Scientist: The target is a MoaF-like domain-containing protein from Archaea: MRDFVGTTFEHEWTEGAYTGVIYRVEFISDTMLRWTGIAGFAKGRSDIQKYTLQKINDTISQFSWLANDGLSVIITYNFVTMRSFGVISTKTEQHVLRGSLRKLNSQ

The starting antibody Fv, with heavy (H:) and light (L:) chains each numbered sequentially, is: VH: QVQLQESGPGLVKPSETLSLTCAVSGHFNSSNVDWGWIRQPPGRGLEWIGSIDHSGITYTNPSLKSRATISVDTSKNQFSLKLNSVTAADTAVYYCARFSYFPPGFDYWGQGTLVTVSS VL: DIQLTQSPSFLSASVGDRVTIICRASQGIYNMLAWYQQKPGKAPKLLIYASSYLHSGVPSRFSGSGSGTEFTLTISSLQPEDFATYYCQQYGTNPLTFGQGTKVEIK

Structure prediction before any mutation:
């Protein structure tokens, strides 16, 4: 599963507060990804995000970060089922999200 | 924890430029928010004028795009609106507001400032 | 542009009444709709985001529902402090747009 580095995925939130938001997610390294908004309020936005990798097993990895405004993001990908699970938290609110992945061409 | 406050002239003559500044206290440098301007003509509804994101890219209501400029001064934690060639139709209360993406919404607003366009 | 139309534009109600306000979008916006309350001389206050999620500190008598093109704000038992104008607002696509407002007045 370390072969996800250098791979790009299309990631759609399908359940929760961010349903319909779609990102293109490129894993640049074990610590860096680029996301590009494809649909929803994120459309047209892009950034490079430093993340912490936790390999749960050979098929499941977790990516997390803490933004400088205190936003906590934890995202888990299952590379076999192509499902994702997210927890996005502020000081006062927590949002549990579910999504789907599609592997894109590695060009 | 975030506070916004508008400042600028309350009276502007027709054909001149309306210029407002929003001072932000609290965390300004966030990639998860946009800084916006919204106006409300007296007794009427709300109109989004535009926003500026963390990278300095502006998004402007097409109805105002030829006249409205939004800018940011990160050294002062301020963002600004200039609206050119004003008419009486631009008389409104002008709000600055923060649009959060997580969770989404305009969660912090300034108190609003009335700008009257009158000869 | 996405036009939001609220129904009714005006209503008269008594303390304790159940109040329902409808917002219709001219195009599908998933659940990317917020509700705001505005009292005279004050800035709007965020009540609900993502159609149905209460913003922190908002009383539980407020609720929201809907997805796609039709959305509802409900106040289960109107309180004296709830007499105000209510706006829906979509954030699914730029330009951001508001409904025309619904003024709730004492009967």
């Amino acid at each position: 599963m370390r072969d996800f580095v250098g791979t790009t995925f299309e990631h759609e939130w399908t359940e929760g507060a961010y349903t319909g938001v779609i990102y293109r997610v490129e894993f640049i390294s074990d610590t860096m990804l680029r996301w590009t908004g494809i649909a929803g309020f994120a459309k047209g936005r892009s950034d490079i995000q430093k993340y912490t990798l936790q390999k749960i097993n050979d098929t499941i990895s977790q990516f997390s970060w803490l933004a400088n405004d205190g936003l906590s993001v934890i995202i888990t990908y299952n590379f076999v089922t192509m499902r994702s699970f997210g927890v996005i938290s502020t000081k006062t609110e927590q949002h549990v999200l579910r999504g789907s992945l599609r592997k894109l061409n590695s060009q | 924890q975030v506070q916004l406050q508008e400042s600028g002239p309350g009276l502007v003559k027709p054909s001149e430029t309306l210029s407002l500044t929003c001072a932000v206290s609290g965390h300004f440098n966030s990639s998860n928010v946009d800084w916006g301007w919204i106006r409300q003509p007296p007794g009427r509804g709300l109109e989004w004028i535009g926003s500026i994101d963390h990278s300095g890219i502006t998004y402007t209501n097409p109805s105002l795009k030829s006249r409205a400029t939004i800018s940011v001064d990160t050294s002062k934690n301020q963002f600004s609106l200039k609206l050119n060639s004003v008419t009486a139709a631009d008389t409104a209360v002008y709000y600055c507001a923060r649009f959060s993406y997580f969770p989404p919404g305009f969660d912090y607003w300034g108190q609003g400032t009335l700008v009257t366009v009158s000869s | 542009d996405i036009q939001l139309t609220q129904s009714p534009s005006f209503l008269s109600a008594s303390v304790g009444d159940r109040v329902t306000i409808i917002c219709r979008a001219s195009q599908g916006i998933y659940n990317m709709l917020a509700w705001y309350q505005q009292k005279p001389g004050k800035a709007p206050k965020l009540l609900i985001y993502a159609s149905s999620y209460l913003h922190s500190g908002v009383p539980s008598r407020f609720s929201g529902s809907g997805s796609g093109t039709e959305f509802t704000l409900t106040i289960s038992s109107l309180q004296p402090e709830d007499f105000a104008t209510y706006y829906c607002q979509q954030y699914g696509t730029n330009p951001l747009t508001f409904g025309q407002g619904t003024k709730v007045e004492i009967k």

Colleague: All structures and effects on binding here are computed predictions, not measurements.

Scientist: The first mutant has H:Pro104 to Leu, L:Ser56 to Asn and L:Gly92 to Lys. What happens?

Colleague: Together they are expected to help, making this the incumbent, the best design so far. In CDR-H3, proline rests on target Tyr18, while leucine also reaches Ala17 and Phe41. L:Asn56 keeps a backbone hydrogen bond to target Glu93 and adds contact with Thr92, and L:Lys92 stays peripheral. H:Asp53 loses its salt bridge to target Arg45. Fuller hydrophobic packing may outweigh that, though no mutation is isolated.

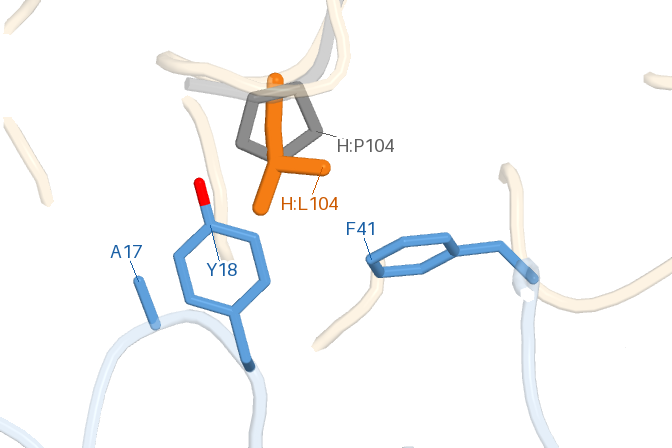
H:Pro104 to Leu beside target Ala17, Tyr18 and Phe41, with the old side chain gray, the new one orange and target residues blue. Throughout, dashed lines are the polar contacts of just the one model drawn; the text follows the consensus of the predictions, so the two can differ.

Scientist: On that incumbent, what about H:Asp53 to Ser, L:Tyr49 to Ile and L:Tyr53 to Phe?

Colleague: That set is expected to hurt badly. Framework residue L:Tyr49 packs against and hydrogen-bonds to target Glu93 and His95, whereas isoleucine only grazes His95. L:Phe53 still packs but lacks the hydroxyl that bonds to the target's Ala17 backbone, and H:Ser53 loses a faint contact with Arg45. The missing tyrosine interactions are a plausible cause.

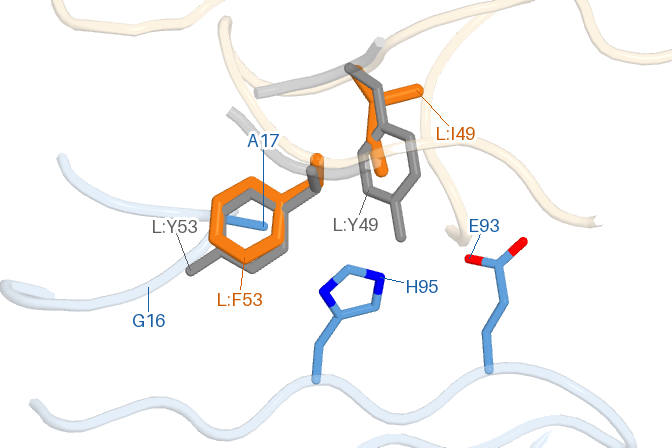
L:Tyr53 to Phe and L:Tyr49 to Ile near target Gly16, Ala17, Glu93 and His95.

Scientist: And H:Pro103 to Tyr with L:Met32 to Trp?

Colleague: The pair is expected to hurt. In CDR-L1, tryptophan keeps methionine's packing on target Gly20, Gly40 and Phe41 and adds a hydrogen bond to the Thr19 backbone. However, H:Tyr103 loses proline's backbone bond to target Tyr18, and H:Phe102, H:Leu104 and L:Tyr30 all lose some packing. The larger rings may displace their neighbors.

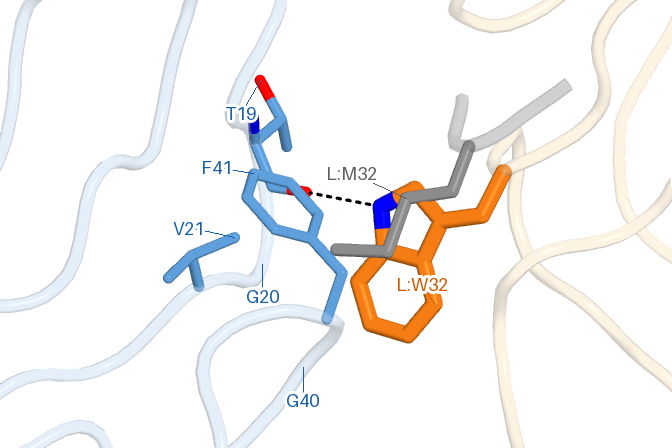
L:Met32 to Trp among target Thr19, Gly20, Val21, Gly40 and Phe41.

Scientist: What comes of H:Asp34 to Tyr, H:Tyr59 to Val and L:Tyr91 to Ala?

Colleague: They are expected to hurt severely, and the complex cannot be modelled reliably. In the incumbent, H:Asp34 forms a salt bridge with target Arg45, H:Tyr59 brushes that arginine, and L:Tyr91 lies against Phe41. Removing both a charge partner and an aromatic contact could explain it, but there are no trustworthy new contacts to inspect.

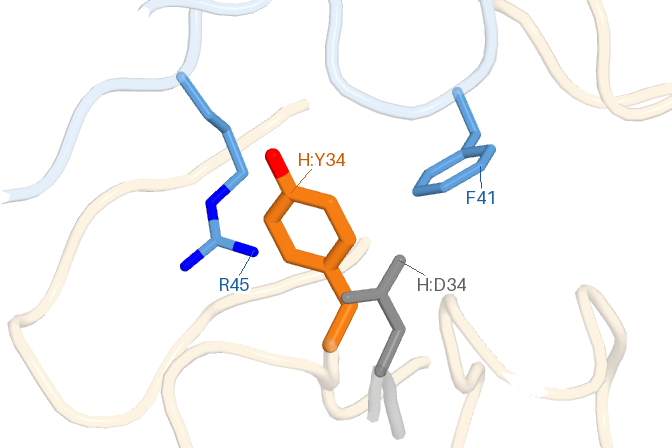
H:Asp34 to Tyr with target Phe41 and Arg45.

Scientist: Suppose it is H:Asp34 to Glu, H:Tyr59 to Lys and L:Asn94 to Thr.

Colleague: This mutant is expected to help and becomes the incumbent. The longer glutamate in CDR-H1 keeps the salt bridge and also packs along target Arg45. In CDR-H2, lysine replaces a glancing contact with packing on Arg45 and a hydrogen bond to the target's Lys43 backbone. Nearby acids may offset the repulsion between lysine and arginine. Neither residue at L:94 holds a steady contact.

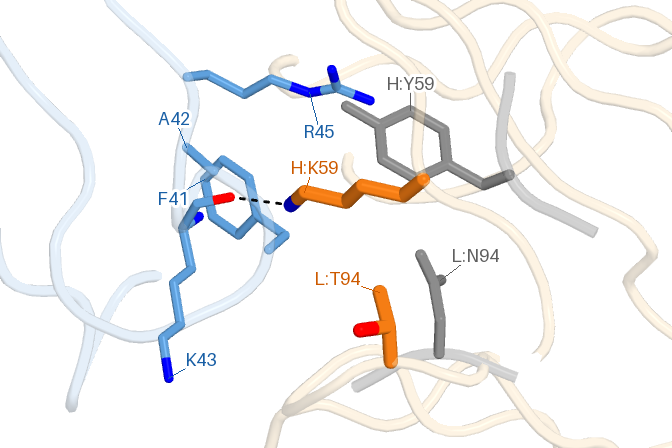
H:Tyr59 to Lys and L:Asn94 to Thr with target Phe41, Ala42, Lys43 and Arg45.

Scientist: What does L:Leu96 to Phe do alone?

Colleague: It is expected to help, and it carries forward. This CDR-L3 leucine makes no lasting contact, but phenylalanine reaches target Phe41. H:His27 also gains a hydrogen bond to target Asn68. With only one mutation, the credit is clear, and the likely reason is extra aromatic packing around Phe41.

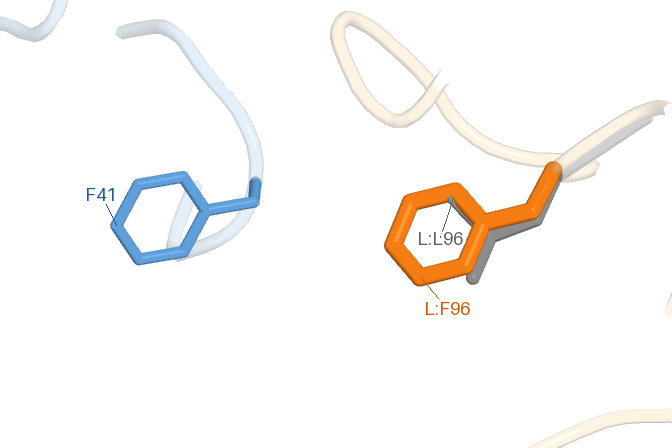
L:Leu96 to Phe beside target Phe41.

Scientist: How about H:Glu34 to Trp, H:Asp53 to Glu and L:Asn56 to His?

Colleague: Those are expected to hurt a great deal. Tryptophan still lies against target Arg45 but cannot form glutamate's salt bridge. H:Asp53 bridges to Arg45 again in the incumbent, and glutamate keeps that bond while losing the packing. L:His56 retains contact with target Thr92 and adds a backbone bond to Glu93. I suspect the lost charge at H:34 most.

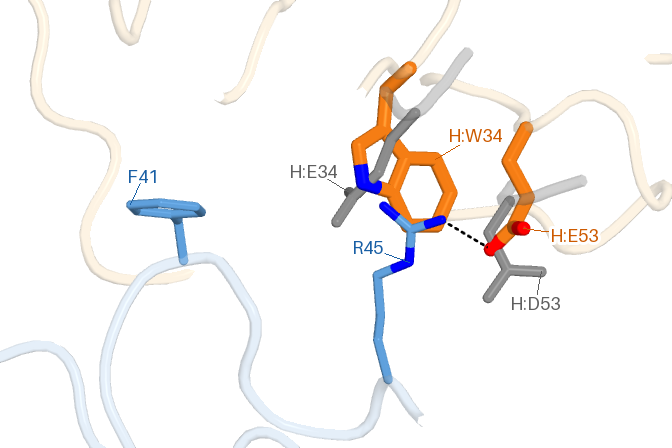
H:Glu34 to Trp and H:Asp53 to Glu near target Phe41 and Arg45.

Scientist: Take H:Thr58 to Pro with H:Pro103 to Ser.

Colleague: The combination is expected to help, giving a new incumbent. Direct contacts don't explain it: both residues at H:58 only skim target Arg45, and H:Ser103 gives up a faint contact with Glu93. But neighboring H:Phe102 leaves target Tyr18 and gains Ser89 and Thr90, while H:Asn32 gains Leu71. Moving the prolines may let the loops settle differently.

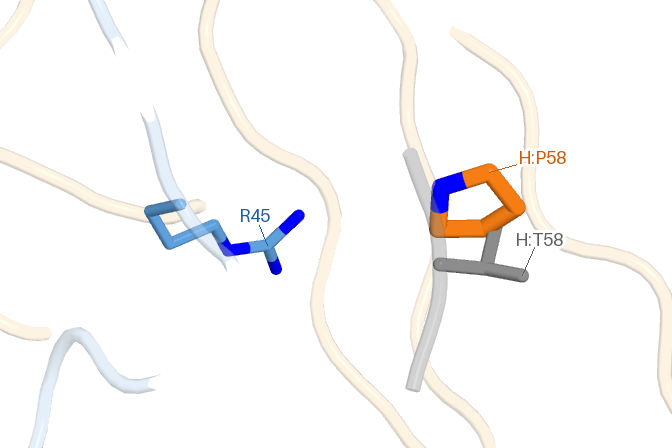
H:Thr58 to Pro near target Arg45.

Scientist: What follows from H:Ser30 to Thr and H:Phe102 to Trp?

Colleague: They are expected to hurt. H:Phe102 lies against target Leu71, Ile88 to Thr90 and Glu93 to His95, with a backbone bond to His95. Tryptophan keeps Leu71 and Ile88 but shifts toward Tyr18 and Val73, abandoning the rest. In CDR-H1, threonine loses serine's hydrogen bond to target Asp69. Either loss could be responsible.

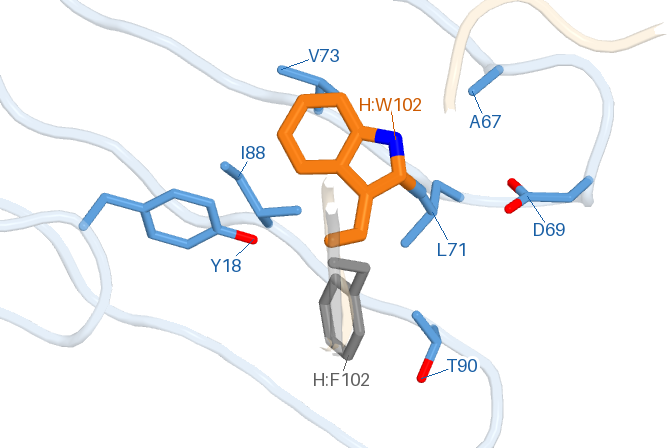
H:Phe102 to Trp among target Tyr18, Leu71, Val73, Ile88 and Thr90.

Scientist: And H:Asp53 to Pro, H:Tyr101 to Thr and H:Leu104 to Ser?

Colleague: This mutant is expected to hurt considerably. Proline gives up the salt bridge to target Arg45. H:Thr101 gains a hydrogen bond to that arginine and keeps its Tyr18 and Phe41 contacts, but loses Ala42. Serine scarcely reaches the Ala17, Tyr18 and Phe41 patch that leucine covers. Small polar side chains seem poor replacements on this hydrophobic surface.

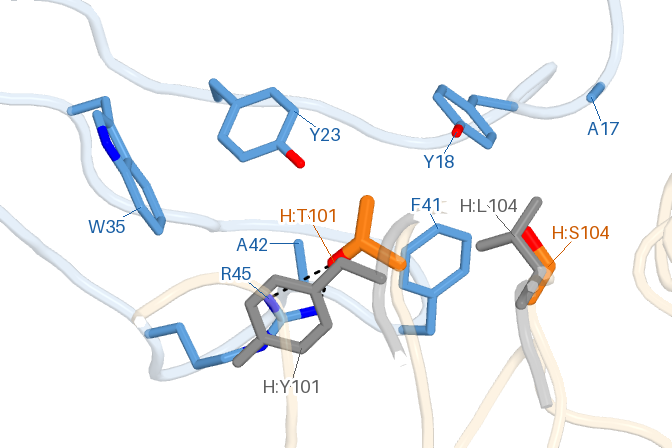
H:Tyr101 to Thr and H:Leu104 to Ser with target Ala17, Tyr18, Phe41, Ala42 and Arg45.

Scientist: What about just H:Phe102 to Leu?

Colleague: On its own, that is expected to hurt. Leucine keeps the backbone bond to target His95, but its packing shrinks to Leu71. H:Asn32 also loses its hydrogen bond to target Asp69. Hydrophobicity alone appears insufficient, and the site probably suits the reach and flat face of a phenyl ring.

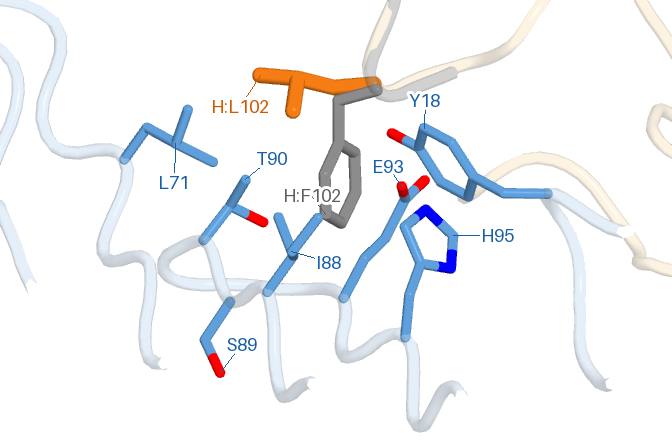
H:Phe102 to Leu near target Leu71, Ile88, Ser89, Thr90, Glu93 and His95.

Scientist: And H:Ser30 to Glu?

Colleague: That is expected to make little difference, so the incumbent stays. Serine hydrogen-bonds to target Asp69. Glutamate bonds to the backbone of Asn68 and Asp69 and packs on both, but brings its negative charge close to Asp69. The added contact and the repulsion may cancel.

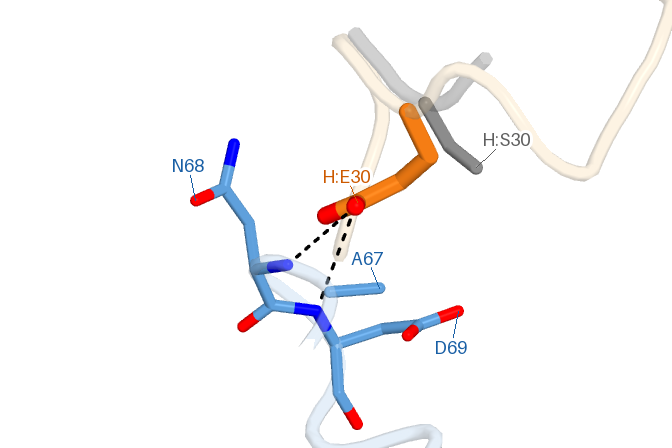
H:Ser30 to Glu beside target Ala67, Asn68 and Asp69.

Scientist: How do H:Glu34 to Gln, H:Phe102 to Lys and L:Tyr30 to Phe fare?

Colleague: They are expected to hurt heavily, and no dependable binding arrangement emerges. Glutamine removes a charge that pairs with target Arg45, while lysine puts a charge where a ring meets Leu71 and Ile88. L:Phe30 merely drops the hydroxyl from a residue resting on target Gly20. The heavy-chain mutations look more disruptive, though that is only chemical inference.

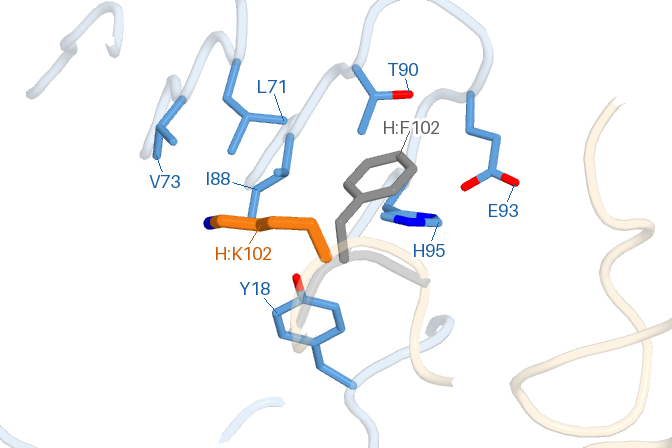
H:Phe102 to Lys with target Tyr18, Leu71, Ile88, Glu93 and His95.

Scientist: Consider H:Phe102 to Met, L:Tyr53 to Phe and L:Lys92 to Gly.

Colleague: The prediction is that these hurt. Methionine touches the same target residues as phenylalanine, though a flexible chain may fill the space less well. In CDR-L2, L:Phe53 keeps its packing on target Ala17 but again loses the hydrogen bond. L:Gly92 gives up only a faint contact with Phe41. The blame can't be divided.

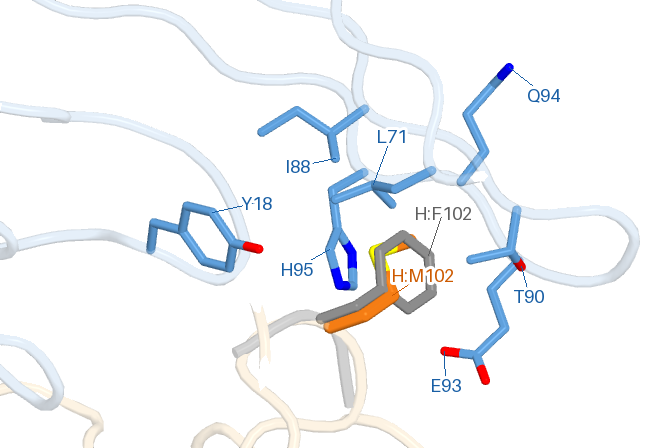
H:Phe102 to Met among target Leu71, Ile88, Thr90, Glu93, Gln94 and His95.

Scientist: What of H:Ile52 to Arg, L:Asn56 to Tyr and L:Tyr91 to Asn?

Colleague: This group is expected to hurt. L:Tyr56 extends its packing from target Glu93 to Thr92, and H:Arg52, like isoleucine, hardly meets Arg45. The clearest loss is in CDR-L3, where L:Tyr91 packs on target Phe41 and forms a backbone-to-backbone hydrogen bond with it. Asparagine keeps neither, which may account for the decline.

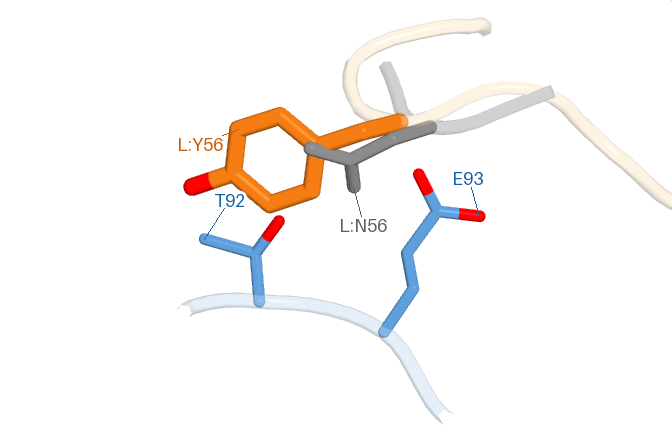
L:Asn56 to Tyr beside target Thr92 and Glu93.

Scientist: And H:Phe99 to Leu, H:Leu104 to Val and L:Asn31 to Ser?

Colleague: These are expected to hurt, leaving the incumbent in place. H:Leu99 loses the ring's contact with target Phe41, and H:Val104 keeps Tyr18 and Phe41 but falls short of Ala17. L:Ser31 loses light contacts with target Gly16, Ala17 and Thr19. Each side chain shrinks, so looser packing is a reasonable explanation.

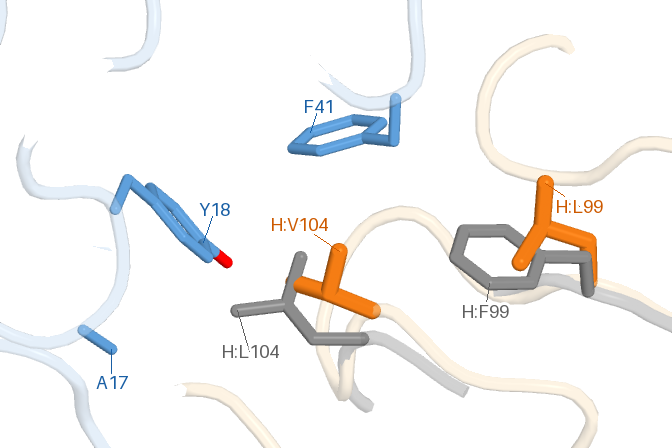
H:Leu104 to Val and H:Phe99 to Leu near target Ala17, Tyr18 and Phe41.

Scientist: Which design is best overall?

Colleague: The incumbent that gained H:Pro58 and H:Ser103. It also carries H:Glu34, H:Lys59, H:Leu104, L:Asn56, L:Lys92, L:Thr94 and L:Phe96. Its interface is confidently modelled, and it is predicted to bind far better than the start.

Its sequences are: VH: QVQLQESGPGLVKPSETLSLTCAVSGHFNSSNVEWGWIRQPPGRGLEWIGSIDHSGIPKTNPSLKSRATISVDTSKNQFSLKLNSVTAADTAVYYCARFSYFSLGFDYWGQGTLVTVSS VL: DIQLTQSPSFLSASVGDRVTIICRASQGIYNMLAWYQQKPGKAPKLLIYASSYLHNGVPSRFSGSGSGTEFTLTISSLQPEDFATYYCQQYKTTPFTFGQGTKVEIK

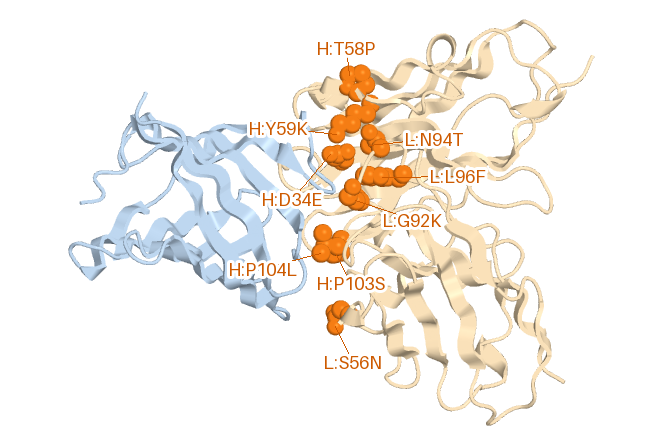
The final complex, with the target pale blue, the binder pale orange and side chains that differ from the start as orange spheres.

Scientist: So what does this target want from a binder?

Colleague: The predictions favor aromatic and hydrophobic side chains around target Phe41, from H:Phe99, H:Tyr101, L:Tyr91 and L:Phe96, with H:Leu104 extending to Ala17 and Tyr18. Target Arg45 suits acidic partners at H:34 and H:53. The surface spanning target Leu71, Ile88 and His95 favors phenylalanine at H:102. Around the edges, polar H:Ser30 and H:Asn32 meet target Asp69, while L:Tyr49 and L:Tyr53 meet His95 and Ala17.

They disfavor removing the charge at H:34, replacing H:Phe102, shrinking the side chains around target Phe41, or losing those light-chain tyrosines. Only the benefit of L:Phe96 and the cost of H:Leu102 are isolated by single mutations, so the other preferences are inferences from combinations.